Researcher: The site on this bacterial cytidine deaminase mixes acidic and basic side chains with hydrophobic patches and exposed backbone. How does an antibody Fv complement all of that?
Target: MDHDTLIEAARRAREHAYAPYSRFKVGAAVVTHDGRVFEGCNVENGSYGLSNCAERTALFTAIAAGCRPGDFAALAVIGDTPGPIAPCGACRQVMVELGGPALPVVLANLAGARQETTAAQLLPGAFRL
Starting Fv: VH: QVQLKQSDAELVKPGASVKISCKASGYDDTRYLMHWVKQKPEQGLDWIGYILPSKGLAKYNEKFKDKVTLTADKSSSTASMHLNSLTSEDSAVYFCKRLYRNNSYWGQGTTLTVSS VL: DILMTQSHKFMSTSVGDRVSITCKASQDVSNELAWYQQKPGRSPKVLIYSVTNRVTGVPDRFTGSGSGTDFTLTISNVQSEDLTDYFCQQDELFIDTFGVGTKLELK

Predicted complex (target, then binder):
Amino acid sequence: MDHDTLIEAARRAREHAYAPYSRFKVGAAVVTHDGRVFEGCNVENGSYGLSNCAERTALFTAIAAGCRPGDFAALAVIGDTPGPIAPCGACRQVMVELGGPALPVVLANLAGARQETTAAQLLPGAFRL
Amino acid sequence: QVQLKQSDAELVKPGASVKISCKASGYDDTRYLMHWVKQKPEQGLDWIGYILPSKGLAKYNEKFKDKVTLTADKSSSTASMHLNSLTSEDSAVYFCKRLYRNNSYWGQGTTLTVSS
Amino acid sequence: DILMTQSHKFMSTSVGDRVSITCKASQDVSNELAWYQQKPGRSPKVLIYSVTNRVTGVPDRFTGSGSGTDFTLTISNVQSEDLTDYFCQQDELFIDTFGVGTKLELK
């Protein structure tokens, strides 16, 4: 899946976000090396520590469906930000763990700005066993 | 086992439109991309595009974007390719294909003959 | 656009021989390179994925090698059923590009 199409999947997933507290909606989509696509949106909770980001929702959905670390070819994330959205630290660590340091990551906004990077570039020196 | 079964061969006149279908059976997950490929004798294989059935999102090779429309029906596990404004250059065998794990599964092919 | 070039459209060989079929990409394809076999009237069948990895069930006489832009499919101890068409394919970002093919023929 090319990056434009993966971003569009992420944008459509963003429409389902449950964000009543921040009003900030995020979408994500991840594709496996064999072309299986999983989407996620952020789901907030009144107890802030229980909120879950779009990126983790997509990756966790993929794992629950039987994907394993190393299966992922690219991840896209989109939000309504002035420039390309920035994932939080927890999502960066999960990207490295499940996607590996070389995982291509495309960060976008709703206005067509984008940044292509990797999980390692987002979290240099991430913990690895 | 993934199996892809395509619709029967078509003989059509120039200027007409045609729909070629591809039904997935065995393991069918609408989250997998479905690709379409054209093969003319002695000219090799041309990638047409793919569709994500779960979202109806398609990507086209630029040379086919005005010729081809890709659709998918999740309830019947069927992907379809519409070709419009047919000419003799559209005569070919058309394949659907799907990656699954480390293998590539292909339909049996659909022969399209555009007879002037 | 990535162009995949197979320099030999036809190659002559004999049963028992070793033959190498080449494929050159116009740019680095990040090891997203596969080799296919296609018999007349049949659908393509993948033999090798990711440059070197044989698909389960493919005989070990088929080996893939190369990197960057230059790739090779080697068939050792050619069998009569191997006398058919072979082509390479890249699919970086799921955009497929195919070589035009090389037909192995009996010498």

Modeller: Structures and outcomes here are computed, not measured, with each binding change reflecting how a structure prediction model rates the interface. HC and LC mark the antibody's heavy and light chains, each numbered sequentially; unprefixed residues are the target's. Each trial is compared with the reference, the best design so far.

Researcher: Quick sanity check on HC K55->E in CDR-H2: predicted gain, loss, or wash?

Modeller: Gain. The lysine packs against E39 and hydrogen-bonds to R12 through its backbone. Glutamate keeps that bond and adds a salt bridge to R12, which apparently outweighs having the like-charged E39 nearby. This becomes the reference.

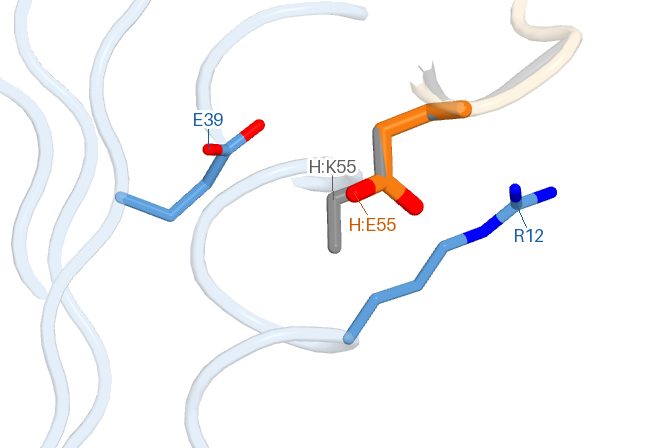
HC K55->E beside R12 and E39, with the old side chain gray, the new one orange and target residues blue. Here and below, any dashes link polar atoms that lie close in one sampled model; the discussion ignores those that don't recur across predictions.

Researcher: Up, down, or flat: predicted binding after HC Y27->D in CDR-H1 and HC Y100->F in CDR-H3?

Modeller: Up, and both carry forward. The contacts don't explain it: HC Y27 only grazes R36, the aspartate has no lasting partner, and either ring at HC 100 just brushes D34.

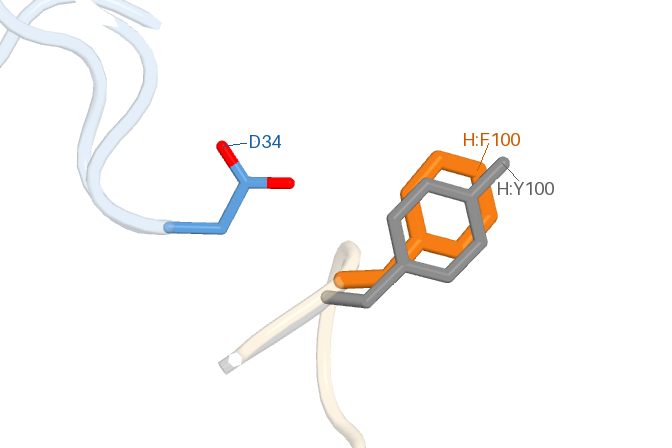
HC Y100->F near D34.

Researcher: Do HC D27->Y and HC L99->K weaken modelled binding?

Modeller: Yes, they do, so the reference stays. Neither residue at HC 27 engages the target. The CDR-H3 lysine lies against D34, as leucine does, and adds a hydrogen bond to the H33 backbone, while HC E55 loses its packing with E39. Neither edit can be blamed individually.

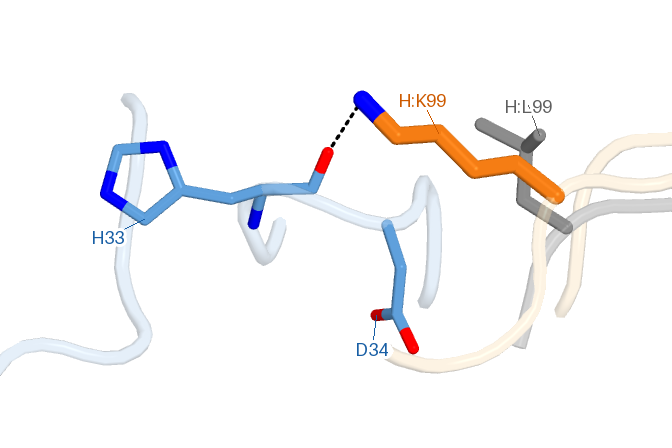
HC L99->K beside H33 and D34.

Researcher: Are HC L99->K, HC R101->K and LC L93->P tolerated without loss of predicted affinity?

Modeller: Yes, and it even improves. HC K99 again reaches the H33 backbone, and HC K101 keeps arginine's backbone bond to D34. In CDR-L3, proline trades leucine's packing and backbone bond with D2 for packing against V31, H33 and A73. LC F94 gains T5 and L6, and HC K59 gains a salt bridge to D4. The three share the credit and enter the reference.

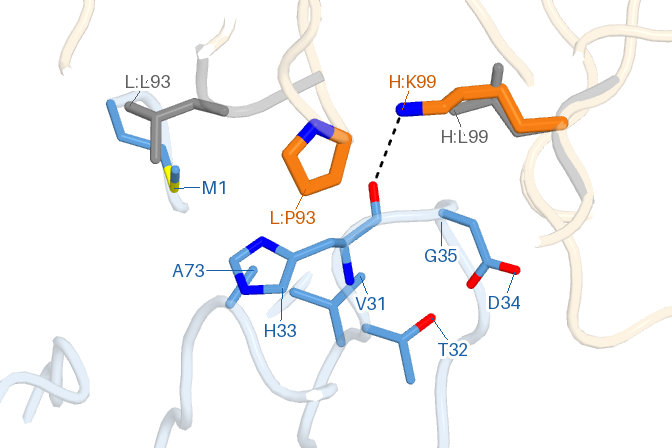
LC L93->P and HC L99->K near V31, H33, D34 and A73, with the old binder overlaid on the new pose.

Researcher: Quick check on HC R31->I and HC L52->M: predicted gain, loss, or wash?

Modeller: A large loss. Isoleucine keeps the backbone bond to V37 but swaps arginine's F38 contact for E39; methionine covers V37 much as leucine does. Nearby, HC D29 loses its R36 salt bridge and HC Y32 leaves D34 and R36, suggesting that CDR-H1 is unsettled.

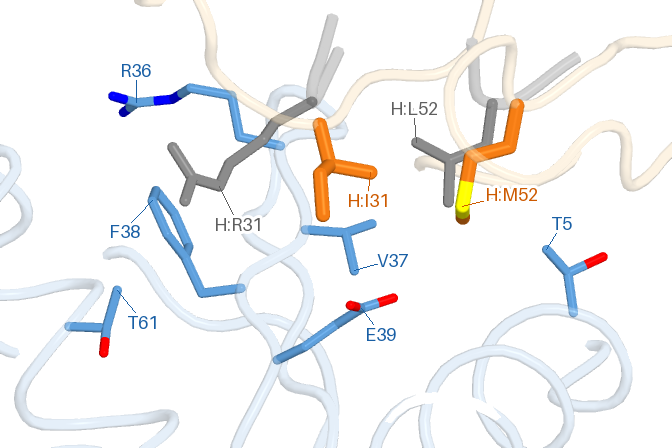
HC R31->I and HC L52->M around R36, V37, F38 and E39.

Researcher: Is modelled binding up, down, or flat after LC P93->G?

Modeller: Down. Glycine gives up the packing on V31, H33 and A73 and hardly reaches M1 and D2. LC F94 also leaves T5 and L6. This lone edit suggests that proline supplies both a nonpolar surface and the stiffness to position its neighbour.

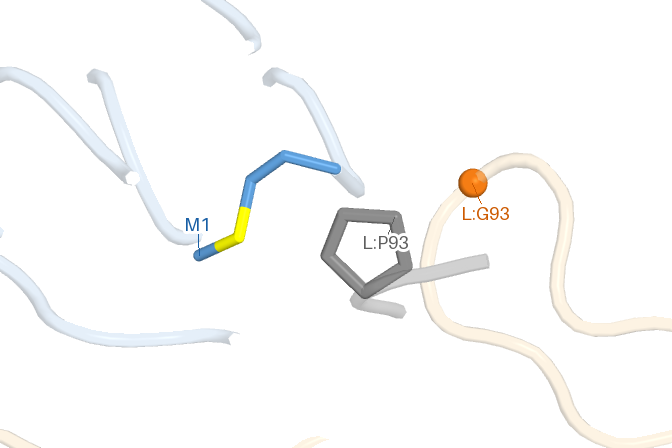
LC P93->G near M1, with the old binder overlaid on the new pose.

Researcher: Do HC L57->W and LC F94->A weaken predicted binding?

Modeller: Yes, severely. In the reference, HC L57 rests on the helix at T5, E8, A9 and R12, and LC F94 covers T5, L6 and V31. The variant has no reliable placement, so crowding by tryptophan and a gap left by alanine are only guesses.

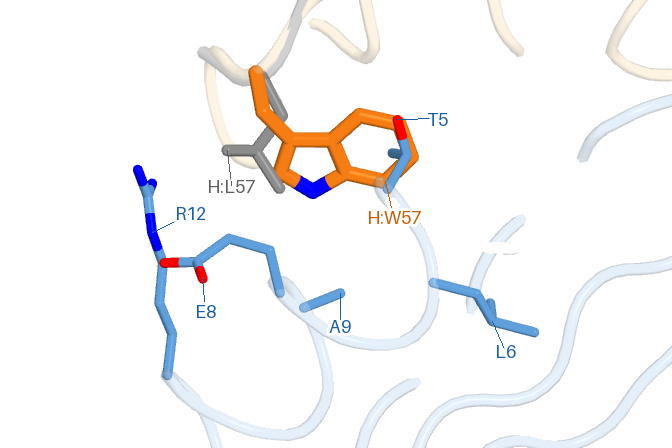
HC L57->W near T5, E8, A9 and R12, with the variant overlaid on the earlier design's pose.

Researcher: Are HC R31->P and HC Y32->Q tolerated without loss of computed affinity?

Modeller: No, much is lost. Proline keeps the V37 contacts but misses F38. Glutamine still touches R36, but replaces tyrosine's packing on D34 with a hydrogen bond to its backbone. The salt bridge from HC D29 to R36 disappears again, which may contribute.

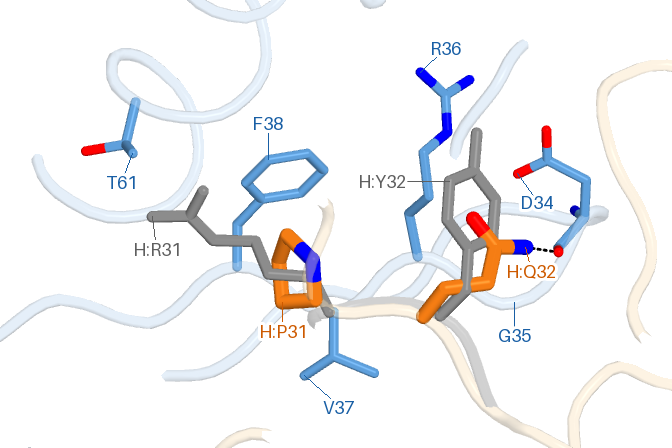
HC R31->P and HC Y32->Q along D34, R36, V37 and F38.

Researcher: Sanity check on HC Y32->F, HC L33->N and LC F94->K: predicted gain, loss, or wash?

Modeller: A heavy loss. The original residues pack on D34 and R36, on G35, and on T5, L6 and V31, respectively. Putting polar groups at two nonpolar contacts could be costly, but the modelled complex is too uncertain to show new contacts.

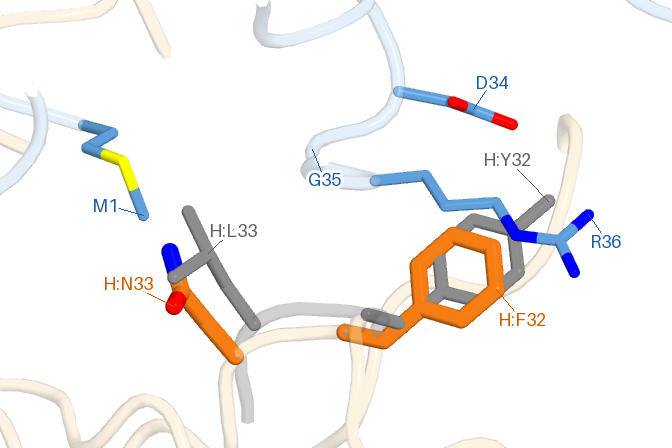
HC Y32->F and HC L33->N near D34, G35 and R36.

Researcher: Up, down, or flat: expected binding after LC E32->M in CDR-L1?

Modeller: Essentially flat, so the reference stands. Glutamate only skims H33 and methionine makes no persistent contact, so this position seems peripheral.

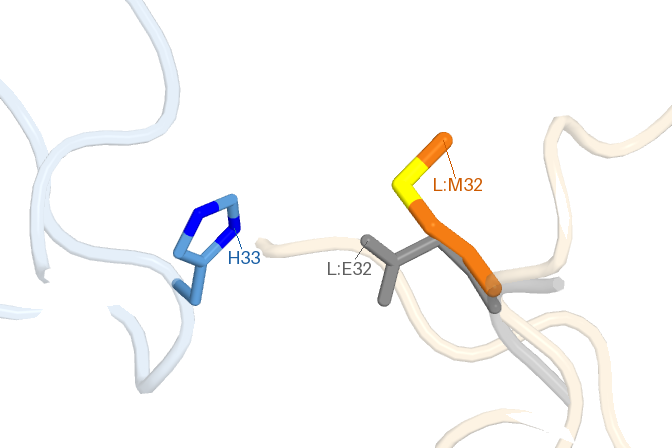
LC E32->M near H33.

Researcher: Do HC Y50->M, HC K99->N and HC K101->R weaken modelled binding?

Modeller: No, it looks unaffected, and the reference is unchanged. Methionine keeps tyrosine's packing on T5 without the hydrogen bond. Asparagine stays against D34 but drops the H33 bond, and arginine preserves the backbone bond to D34. Those two lost bonds appear dispensable in this combination.

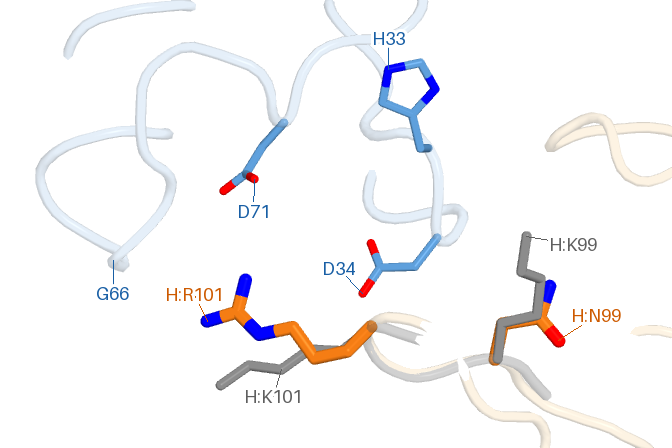
HC K99->N and HC K101->R beside H33 and D34.

Researcher: Are HC D29->S and HC L33->P tolerated without loss of predicted affinity?

Modeller: No, it falls sharply. Serine loses the R36 salt bridge. Proline still touches G35 but lacks an amide hydrogen, and the backbone bond there vanishes. Either loss could matter, and a new salt bridge from HC R31 to E39 doesn't rescue the design.

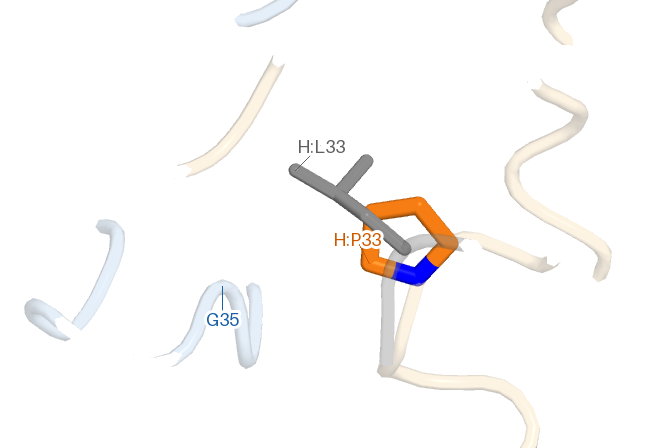
HC L33->P beside G35.

Researcher: Quick check on HC D29->E, HC Y32->I and LC F94->W: modelled gain, loss, or wash?

Modeller: A large loss. Glutamate keeps the charge yet loses R36, so geometry probably matters too. Isoleucine packs on G35 and R36 instead of D34 and R36. Tryptophan retains phenylalanine's partners and adds M1, which leaves my suspicion, unproven, on CDR-H1.

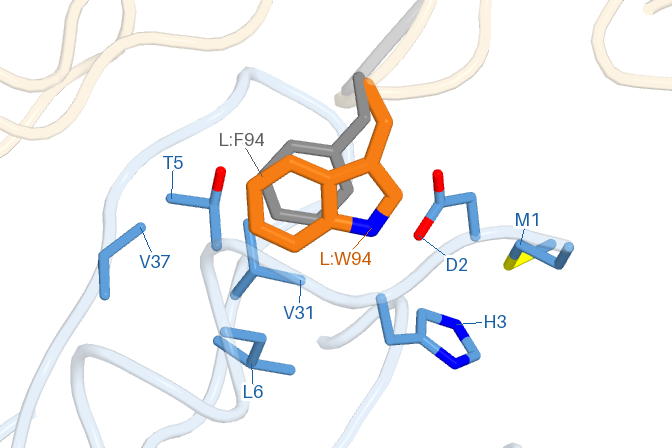
LC F94->W among M1, T5, L6 and V31.

Researcher: Is predicted binding up, down, or flat after HC L33->F and HC F100->I?

Modeller: Down. The new phenylalanine keeps leucine's G35 contacts and adds V31 and V37, while HC 100 remains marginal to D34. However, HC Y32 loses D34, LC F94 loses T5, and HC K59 loses D4. The bigger ring may displace other contacts.

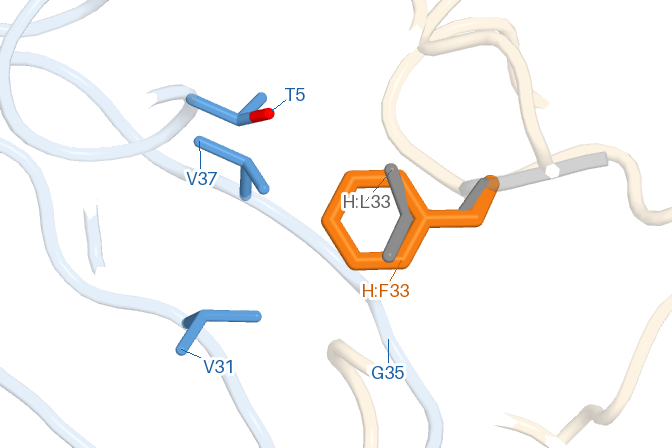
HC L33->F against V31, G35 and V37.

Researcher: Do LC E92->D, LC F94->L and LC I95->T weaken computed binding?

Modeller: No, it looks about the same, and none is carried forward. Aspartate settles against M1, which glutamate only grazes. Leucine keeps V31 and trades T5 and L6 for M1. Threonine brushes D2, where isoleucine has no steady partner. With these neighbours, LC 94 apparently needn't be aromatic.

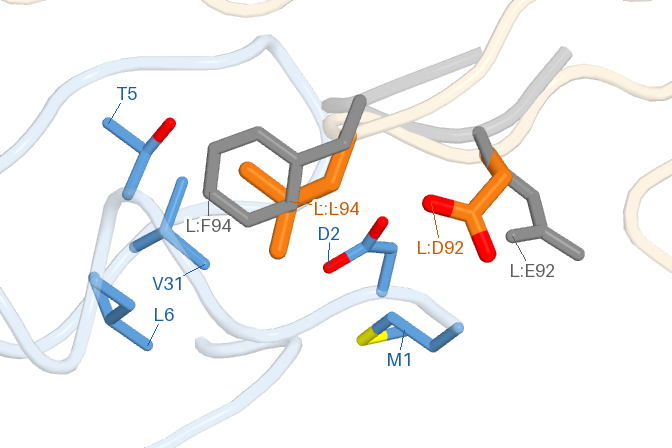
LC F94->L and LC E92->D near M1, T5, L6 and V31.

Researcher: Are HC L52->Y, HC L57->I and LC F94->V tolerated without loss of expected affinity?

Modeller: No, it drops steeply. Tyrosine keeps V37 and adds A9 and a hydrogen bond to E39, and isoleucine retains leucine's helix contacts. Valine, though, reaches only M1, abandoning T5, L6 and V31. It may be too short, although the trial doesn't isolate it.

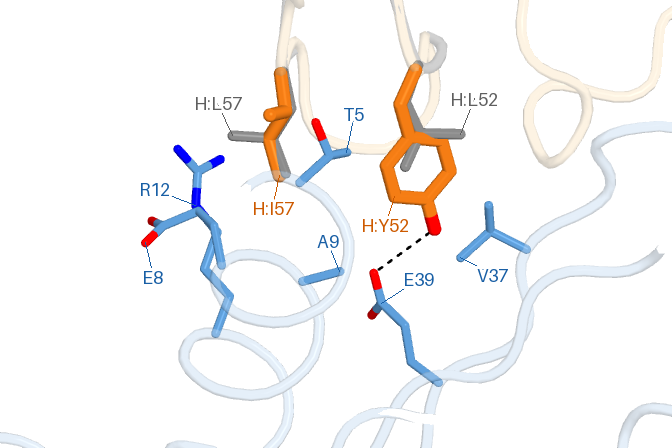
HC L57->I and HC L52->Y near T5, A9, R12, V37 and E39.

Researcher: Sanity check on HC R31->K and HC E55->Y: predicted gain, loss, or wash?

Modeller: A large loss. Lysine keeps F38 and the backbone bond to V37, and gains an E39 salt bridge, but no longer packs on V37. Tyrosine lies against A9, R12 and E39 but forfeits the R12 salt bridge. Both losses are plausible causes.

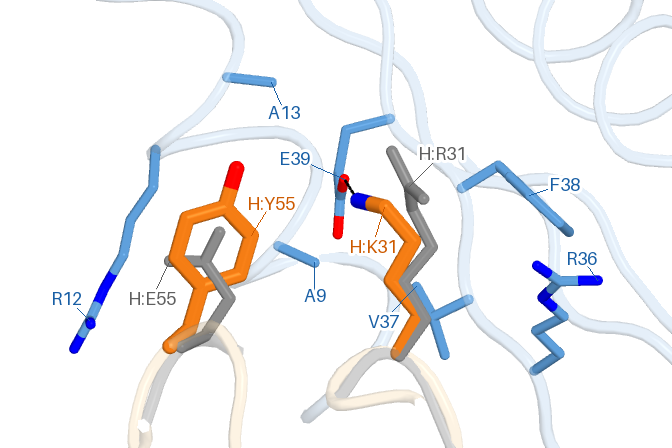
HC R31->K and HC E55->Y around R12, V37, F38 and E39.

Researcher: Which design comes out best?

Modeller: The reference from the fourth trial, carrying HC Y27->D, HC K55->E, HC L99->K, HC Y100->F, HC R101->K and LC L93->P. It is predicted to bind far better than the start, with a confidently modelled interface.
Final Fv: VH: QVQLKQSDAELVKPGASVKISCKASGDDDTRYLMHWVKQKPEQGLDWIGYILPSEGLAKYNEKFKDKVTLTADKSSSTASMHLNSLTSEDSAVYFCKRKFKNNSYWGQGTTLTVSS VL: DILMTQSHKFMSTSVGDRVSITCKASQDVSNELAWYQQKPGRSPKVLIYSVTNRVTGVPDRFTGSGSGTDFTLTISNVQSEDLTDYFCQQDEPFIDTFGVGTKLELK

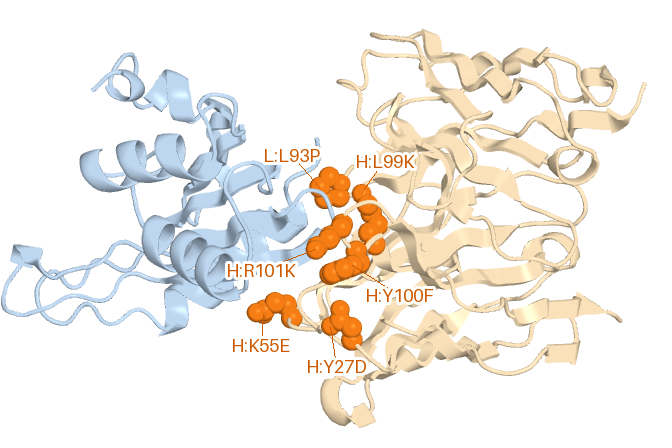
The final complex, with the target pale blue, the binder pale orange and side chains that differ from the start as orange spheres.

Researcher: So what does this target want from a binder?

Modeller: The predictions favor an acid at HC 55 facing R12 and proline at LC 93 against V31, H33 and A73; single edits support both. Combined edits suggest preserving CDR-H1 along D34 to F38: aspartate at HC 29 for R36, arginine at HC 31, tyrosine at HC 32 and leucine at HC 33, with the backbone bonds to G35 and V37 intact.

They also favor leucines at HC 52 and HC 57, over V37 and the helix, and a sizeable hydrophobe at LC 94 that reaches V31. LC 32 and HC 50, 99 and 101 look more forgiving. Avoid breaking the R12 and R36 salt bridges, putting small or charged residues at LC 94, or adding bulk simply to make more contacts.